Q: The target is an RNA-binding S4 domain-containing protein from bacteria, with this sequence: MRLDLFLKTSRLVKQRSLAKRACDGGRVKVGGRAAKASHHVHPGERLRIAYPTKVVEVEVVEVPEGNVSRARARELYRVLSEERVDEFWPDRAR
The starting binder is a nanobody: QVQLQESGGGLVQAGGSLRLSCAASGSISSLNSRGWYRQAPGKQREFVAISTRYSNYYAGSVKGRFTISRDNAKNTVYLQMNSLEPEDTAVYYCNVFQSGEDYWGQGTQVTVSA

The two are predicted to dock like this:
Amino acid sequence: MRLDLFLKTSRLVKQRSLAKRACDGGRVKVGGRAAKASHHVHPGERLRIAYPTKVVEVEVVEVPEGNVSRARARELYRVLSEERVDEFWPDRAR
Amino acid sequence: QVQLQESGGGLVQAGGSLRLSCAASGSISSLNSRGWYRQAPGKQREFVAISTRYSNYYAGSVKGRFTISRDNAKNTVYLQMNSLEPEDTAVYYCNVFQSGEDYWGQGTQVTVSA
């Protein structure tokens, strides 16, 4: 599954177009490197997502074959960390 | 609550094999993901293998050497480890991820001597 579709399907990002823009803007990292929206996601990969107010790191648990319910979306990944941006230097929020 | 009990760790020479088992008890769905992770001294816990409702997945470093399988009737997940290398030395943890909650075993030591 493409990274942009996974971000939308897991509800980590509200819309696929927003997920694609976040990837293109360097706000999504896989294994510590900025990842393209076309990157194929696998279990065990670590995603770092820079939101406007926080940075969230997750580990992929399951990659679904299609859309899932809101309850199921929470089973696709585990949260490793969450850091508020207002407590960081601006350079770390990227 | 879910409780996990691991077995099958030990000392083995390089090129040898081990089979890890993880029995789960408590309120566990047969559709949940069940996996194996490992942690070597001074390193972060890393993904090894997972059995999902769709497929089995492996870390690149173990692909072709390790095989995950599950017996849903016994609520047990297995890791067959073949062609073991010294770099596989770690504490191996069983994991169940259910309803947004992580459940971990206590870990079992695997030591691969040269």
Every structure and outcome discussed here comes from a prediction model, and none has been tested in the laboratory. Counting residues sequentially along each chain, the first mutation is R53W, in CDR2. Is this mutant a better binder than the parent sequence?

A: No, it's predicted to be a much poorer binder. In the parent sequence, binder Arg53 sits close to target Arg72, two positive charges side by side. Tryptophan removes that clash, yet the model no longer places the mutant on the target with any confidence. The contacts don't explain why. Arg53 stays.

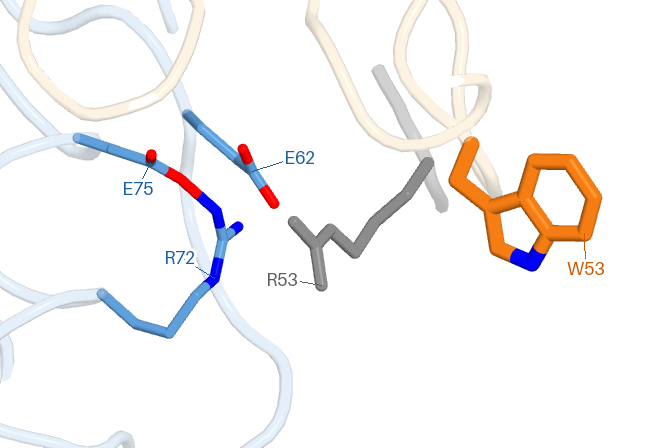
R53W laid onto the parent's pose, with the old side chain in gray, the new one in orange and target residues Glu62, Arg72 and Glu75 in blue. In every panel, a dashed line is a polar contact in that particular model; the description keeps to bonds found in a majority of the models.

Q: Next is Y57I, also in CDR2. Does it improve binding to the target?

A: No, it makes predicted binding far worse. Binder Tyr57 lies against target Pro43, and with isoleucine there the model finds no placement it trusts. Isoleucine is greasy enough for a proline, so the likelier loss is the broad aromatic ring, though that is an inference. Tyr57 is kept.

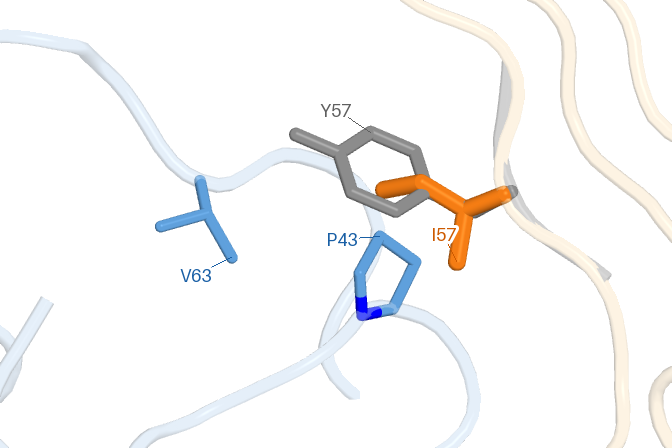
Y57I laid onto the parent's pose, beside target Pro43 and Val63.

Q: Back at position 53, R53D swaps the positive side chain for a negative one. Is it expected to be affinity-enhancing or affinity-reducing?

A: Expected to be strongly reducing. On paper, aspartate should suit target Arg72 better than binder Arg53 does, since opposite charges attract. The model nevertheless loses its confident binding pose, just as it does with tryptophan. Simple charge matching therefore fails to predict this result, and the known contacts offer no clear reason. The parent sequence is unchanged.

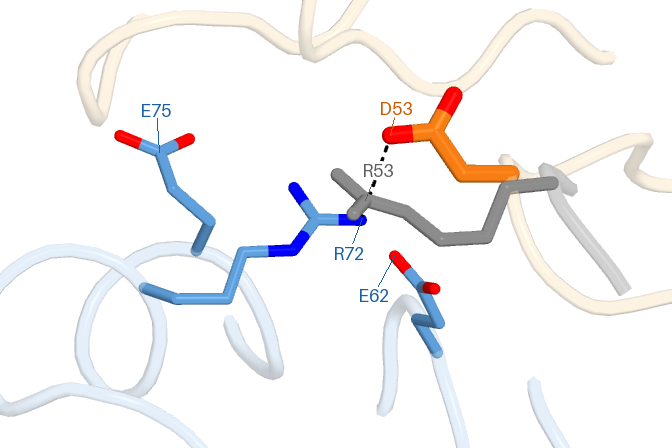
R53D, with target Glu62, Arg72 and Glu75.

Q: Moving to CDR3, F97I replaces an aromatic side chain with a branched aliphatic one. In the computational model, does it tighten or loosen the complex with the target?

A: It loosens the modelled complex severely. Binder Phe97 touches target Val61, Glu75, Tyr77 and Arg78, a mostly greasy patch edged with charge. Isoleucine is hydrophobic too, so polarity is not the obvious problem, but the interface can no longer be predicted reliably. The contacts leave the cause open, and Phe97 remains for now.

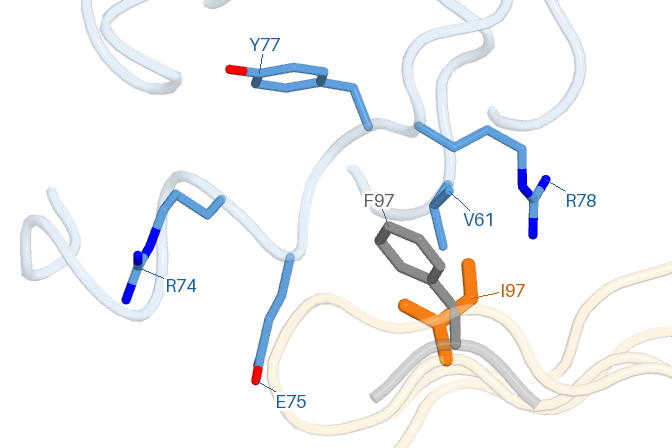
F97I laid onto the parent's pose, with target Val61, Arg74, Glu75, Tyr77 and Arg78.

Q: Position 57 again, this time with a smaller side chain: Y57V. Is this mutant a better binder than the parent sequence?

A: No, it's predicted to be a much poorer binder. Valine, like isoleucine, is hydrophobic but has no ring to lay against target Pro43, and again no dependable pose emerges. The two results together fit the idea that the aromatic group matters here. The parent sequence keeps Tyr57.

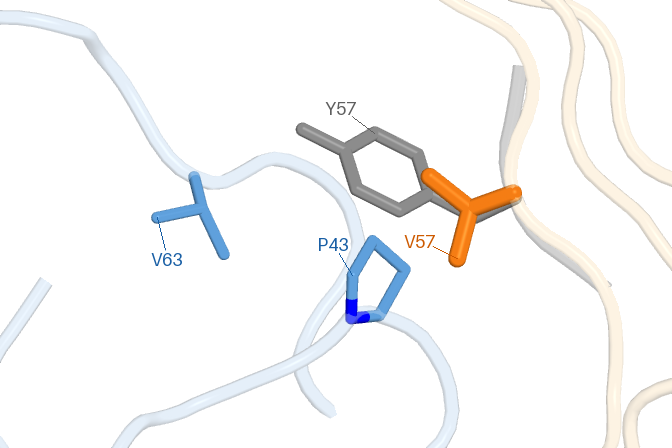
Y57V laid onto the parent's pose, beside target Pro43 and Val63.

Q: Does a polar side chain at the same place, Y57N, improve binding to the target?

A: No, predicted binding is far worse. Asparagine is small, polar and not aromatic, so it probably makes a poor partner for target Pro43, and the model cannot position the mutant convincingly. Three different replacements for binder Tyr57 have now failed in the same way, and none of them is carried forward.

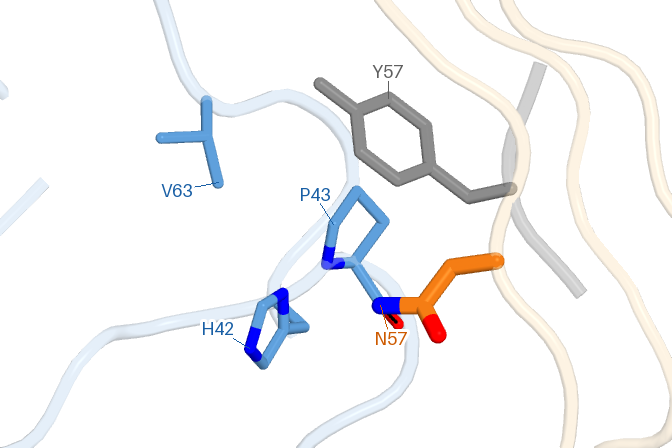
Y57N, with target His42, Pro43 and Val63.

Q: The next mutant carries two mutations at once: S33A in CDR1 and F97L in CDR3. Is the pair expected to be affinity-enhancing or affinity-reducing?

A: Expected to be strongly enhancing. Binder Ser33 gives up its hydrogen bond to target Glu62, and Ala33 makes only a glancing contact there. Leu97 still covers target Val61 and Glu75 but lets go of Tyr77 and Arg78. Elsewhere, binder Asn32 gains a hydrogen bond to target Glu75, and binder Trp104 now rests on target Arg78. Those new contacts may outweigh the lost ones, but the mutations came together, so neither can be credited alone. Both enter the parent sequence.

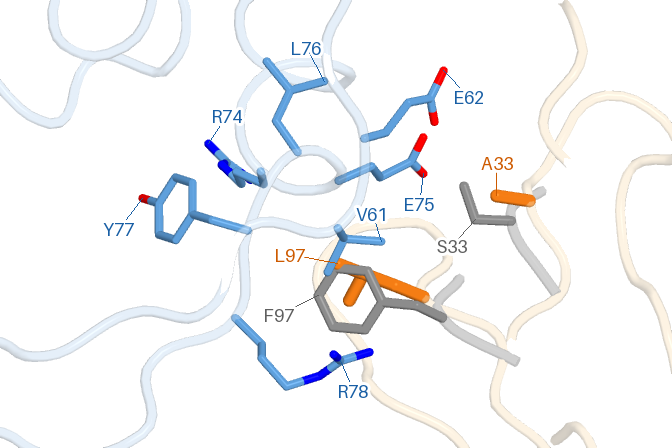
S33A and F97L, with target Val61, Glu62, Arg74, Glu75, Leu76, Tyr77 and Arg78.

Q: On that new parent sequence, R34M changes a charged CDR1 residue to a hydrophobic one. Does it tighten or loosen the modelled complex?

A: It tightens the modelled complex, by a plain margin. Neither binder Arg34 nor Met34 has a lasting contact with the target, so any benefit is probably indirect. The one recorded change is that binder Arg53 now lies against target Arg72, which hardly accounts for a gain given their matching charges. R34M is carried forward.

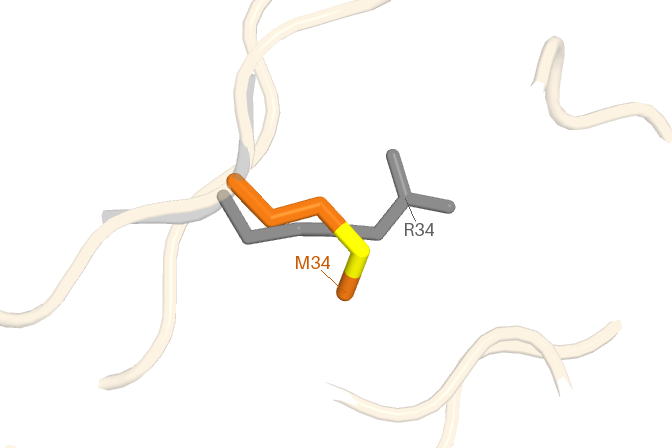
R34M, where no target residue is close enough to be drawn.

Q: Another double mutant changes CDR3 twice: N95D and G100L. Is it a better binder than the parent sequence?

A: No, it's predicted to be a much poorer binder. Binder Asn95 hydrogen-bonds to target Arg78 in the parent sequence, while Gly100 only brushes target Arg74 and Glu75. With both mutations the model offers no trustworthy interface. Aspartate could in principle attract Arg78, and leucine adds bulk where there was none, but the pair doesn't show which change does the damage. Neither is kept.

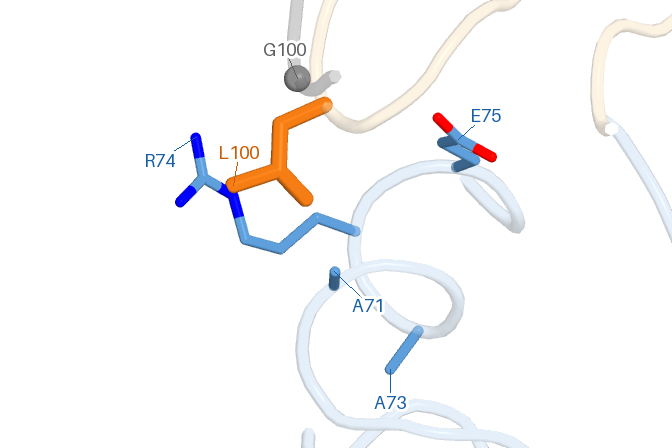
G100L laid onto the parent's pose, with target Ala71, Ala73, Arg74 and Glu75.

Q: L97V trims the CDR3 leucine slightly. Does it improve binding to the target?

A: No, it makes predicted binding far worse. Binder Leu97 covers target Val61 and Glu75, and with valine the model loses confidence in the whole arrangement. Valine is smaller, so it may fill this spot less well. Size cannot be the full story, because isoleucine, as large as leucine, also fails here in the original parent. Leu97 stays.

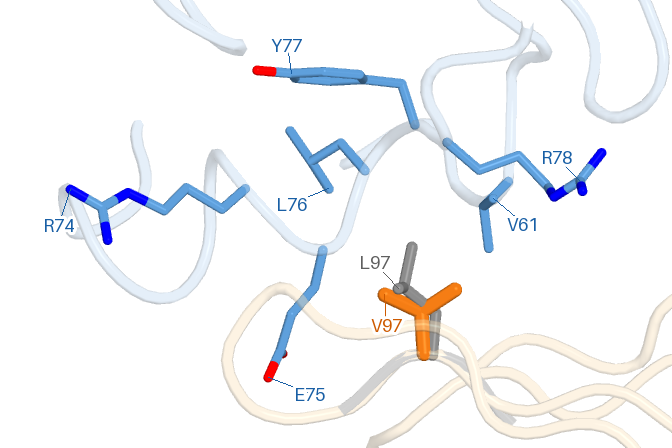
L97V, with target Val61, Arg74, Glu75, Leu76, Tyr77 and Arg78.

Q: In CDR2, S55G removes a small polar side chain. Is it expected to be affinity-enhancing or affinity-reducing?

A: Expected to be enhancing, by a plain margin. Position 55 has no steady contact with the target before or after. Its neighbor, binder Tyr54, picks up target Val63, and binder Ala33 now sits firmly against target Glu62. Losing the side chain may let the loop settle differently, though that is only an inference. S55G joins the parent sequence.

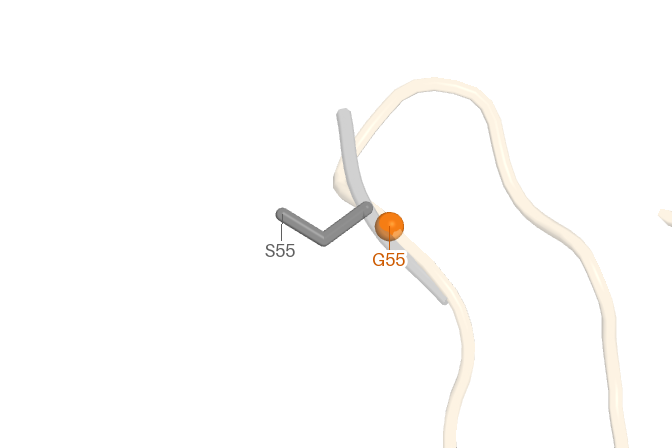
S55G, where no target residue is close enough to be drawn.

Q: Now R53W returns, paired with L97N in CDR3. Does this double mutant tighten or loosen the modelled complex?

A: It loosens the modelled complex severely. Binder Arg53 lies against target Arg72, and binder Leu97 against target Val61 and Glu75; once both are replaced, no pose is predicted with confidence. Polar asparagine is probably a poor match for Val61, but R53W also fails alone in the original parent, so the blame can't be divided. Both mutations are dropped.

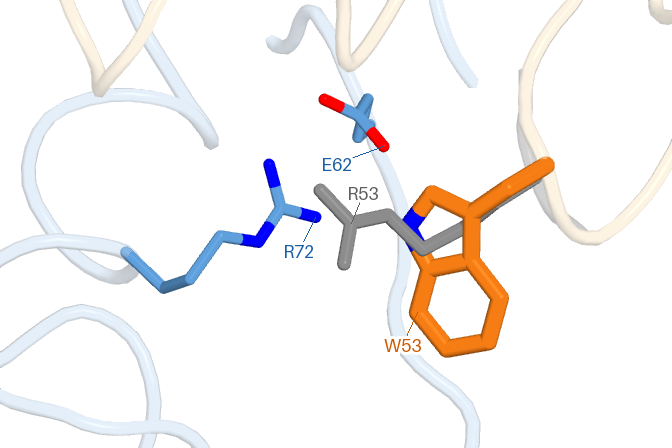
R53W laid onto the parent's pose, with target Glu62 and Arg72.

Q: L97Y puts a large aromatic residue with a hydroxyl group at position 97. Is this mutant a better binder than the parent sequence?

A: No, it's predicted to be a much poorer binder, even though it touches more. Tyr97 keeps target Val61 and Glu75, adds Tyr77 and Arg78, and its side chain hydrogen-bonds to the backbone of Tyr77. Binder Tyr37 also gains packing and a hydrogen bond with target Glu59. Meanwhile binder Ile50 loses target Val61, and binder Tyr54 trades target Glu65 for Glu62. The larger side chain may disturb its surroundings, so Leu97 remains.

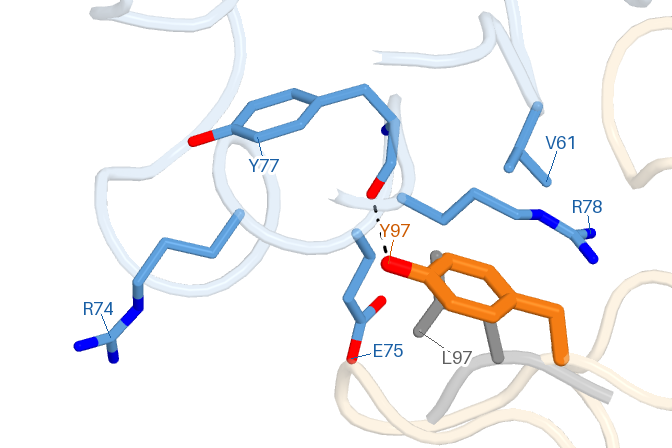
L97Y, with target Val61, Arg74, Glu75, Tyr77 and Arg78.

Q: Does G100Y, which adds a bulky side chain in CDR3, improve binding to the target?

A: No, it makes predicted binding far worse. Where Gly100 merely grazed target Arg74 and Glu75, Tyr100 leans on Arg74, and binder Tyr37 gains packing and a hydrogen bond with target Glu59. In exchange, binder Asn32 loses its hydrogen bond to target Glu75. The added bulk may cost more than its contacts return. Gly100 is retained.

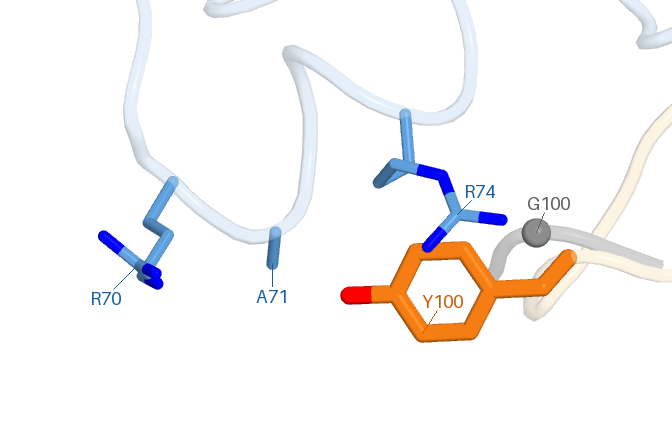
G100Y, with target Arg70, Ala71 and Arg74.

Q: N95D can also be examined without a partner mutation. Is it expected to be affinity-enhancing or affinity-reducing?

A: Expected to be reducing, by a plain margin. Asp95 turns the hydrogen bond to target Arg78 into a salt bridge, and binder Leu97 gains contact with target Tyr77, so the contacts alone would suggest a gain. One possible reason is that binder Asp102 already pairs with Arg78, and a second negative charge nearby is unwelcome. Asn95 stays.

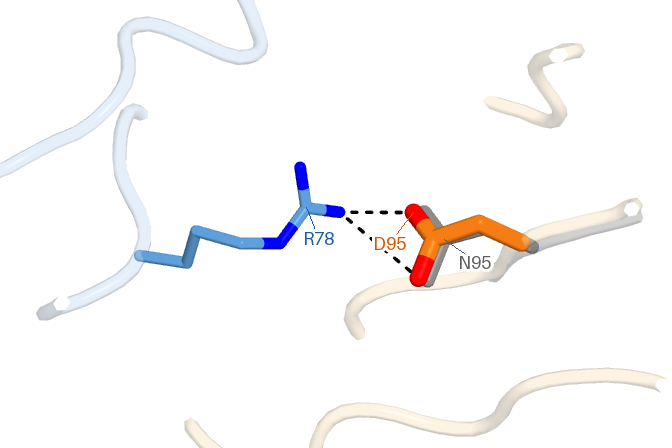
N95D, with target Arg78.

Q: D102S removes a negative charge from CDR3. Does it tighten or loosen the modelled complex?

A: It loosens the modelled complex severely. Binder Asp102 packs against target Arg78 and forms a salt bridge with it; Ser102 manages only a hydrogen bond. Binder Asn32 also loses its hydrogen bond to target Glu75. Losing the charge attraction to Arg78 is the likeliest reason. The parent sequence keeps Asp102.

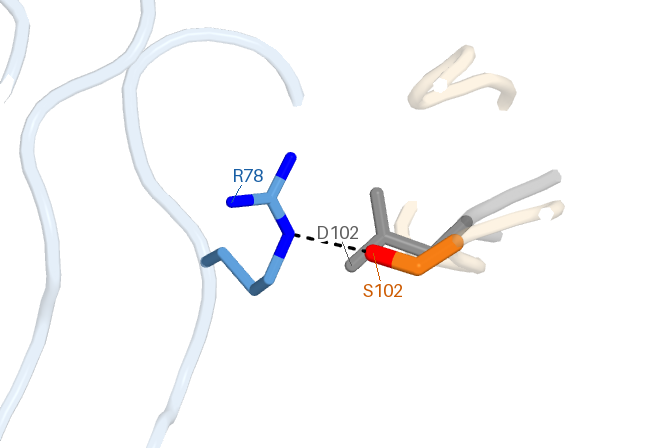
D102S, with target Arg78.

Q: Which sequence is the best overall, and what does it carry?

A: It is the parent sequence with S33A, R34M, S55G and F97L, predicted to bind far better than the starting nanobody: QVQLQESGGGLVQAGGSLRLSCAASGSISSLNAMGWYRQAPGKQREFVAISTRYGNYYAGSVKGRFTISRDNAKNTVYLQMNSLEPEDTAVYYCNVLQSGEDYWGQGTQVTVSA

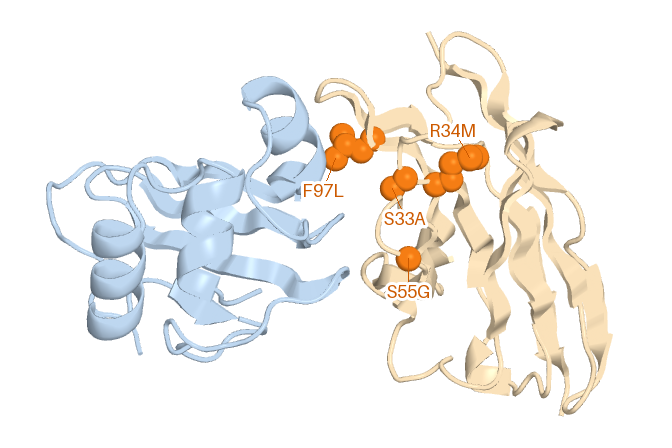
The whole final complex, with the target in pale blue, the binder in pale orange and the side chains that differ from the start as orange spheres.

Q: What does this target want from a binder?

A: The predictions favor an aromatic residue at position 57 against target Pro43, since isoleucine, valine and asparagine all fail there. At 97 they favor leucine over target Val61 and Glu75: valine and tyrosine are each worse, though leucine's own arrival was tested only alongside S33A. Target Arg78 calls for a negative charge at 102 and a neutral, hydrogen-bonding asparagine at 95; adding a second negative charge at 95 is best avoided. Position 100 should stay glycine, as tyrosine hurts and leucine failed in a pair. Arg53 is worth keeping despite its like-charged neighbor, target Arg72, for reasons the contacts don't reveal. Met34 and Gly55 help without steady contacts of their own, and L97Y shows that more contacts need not mean stronger predicted binding.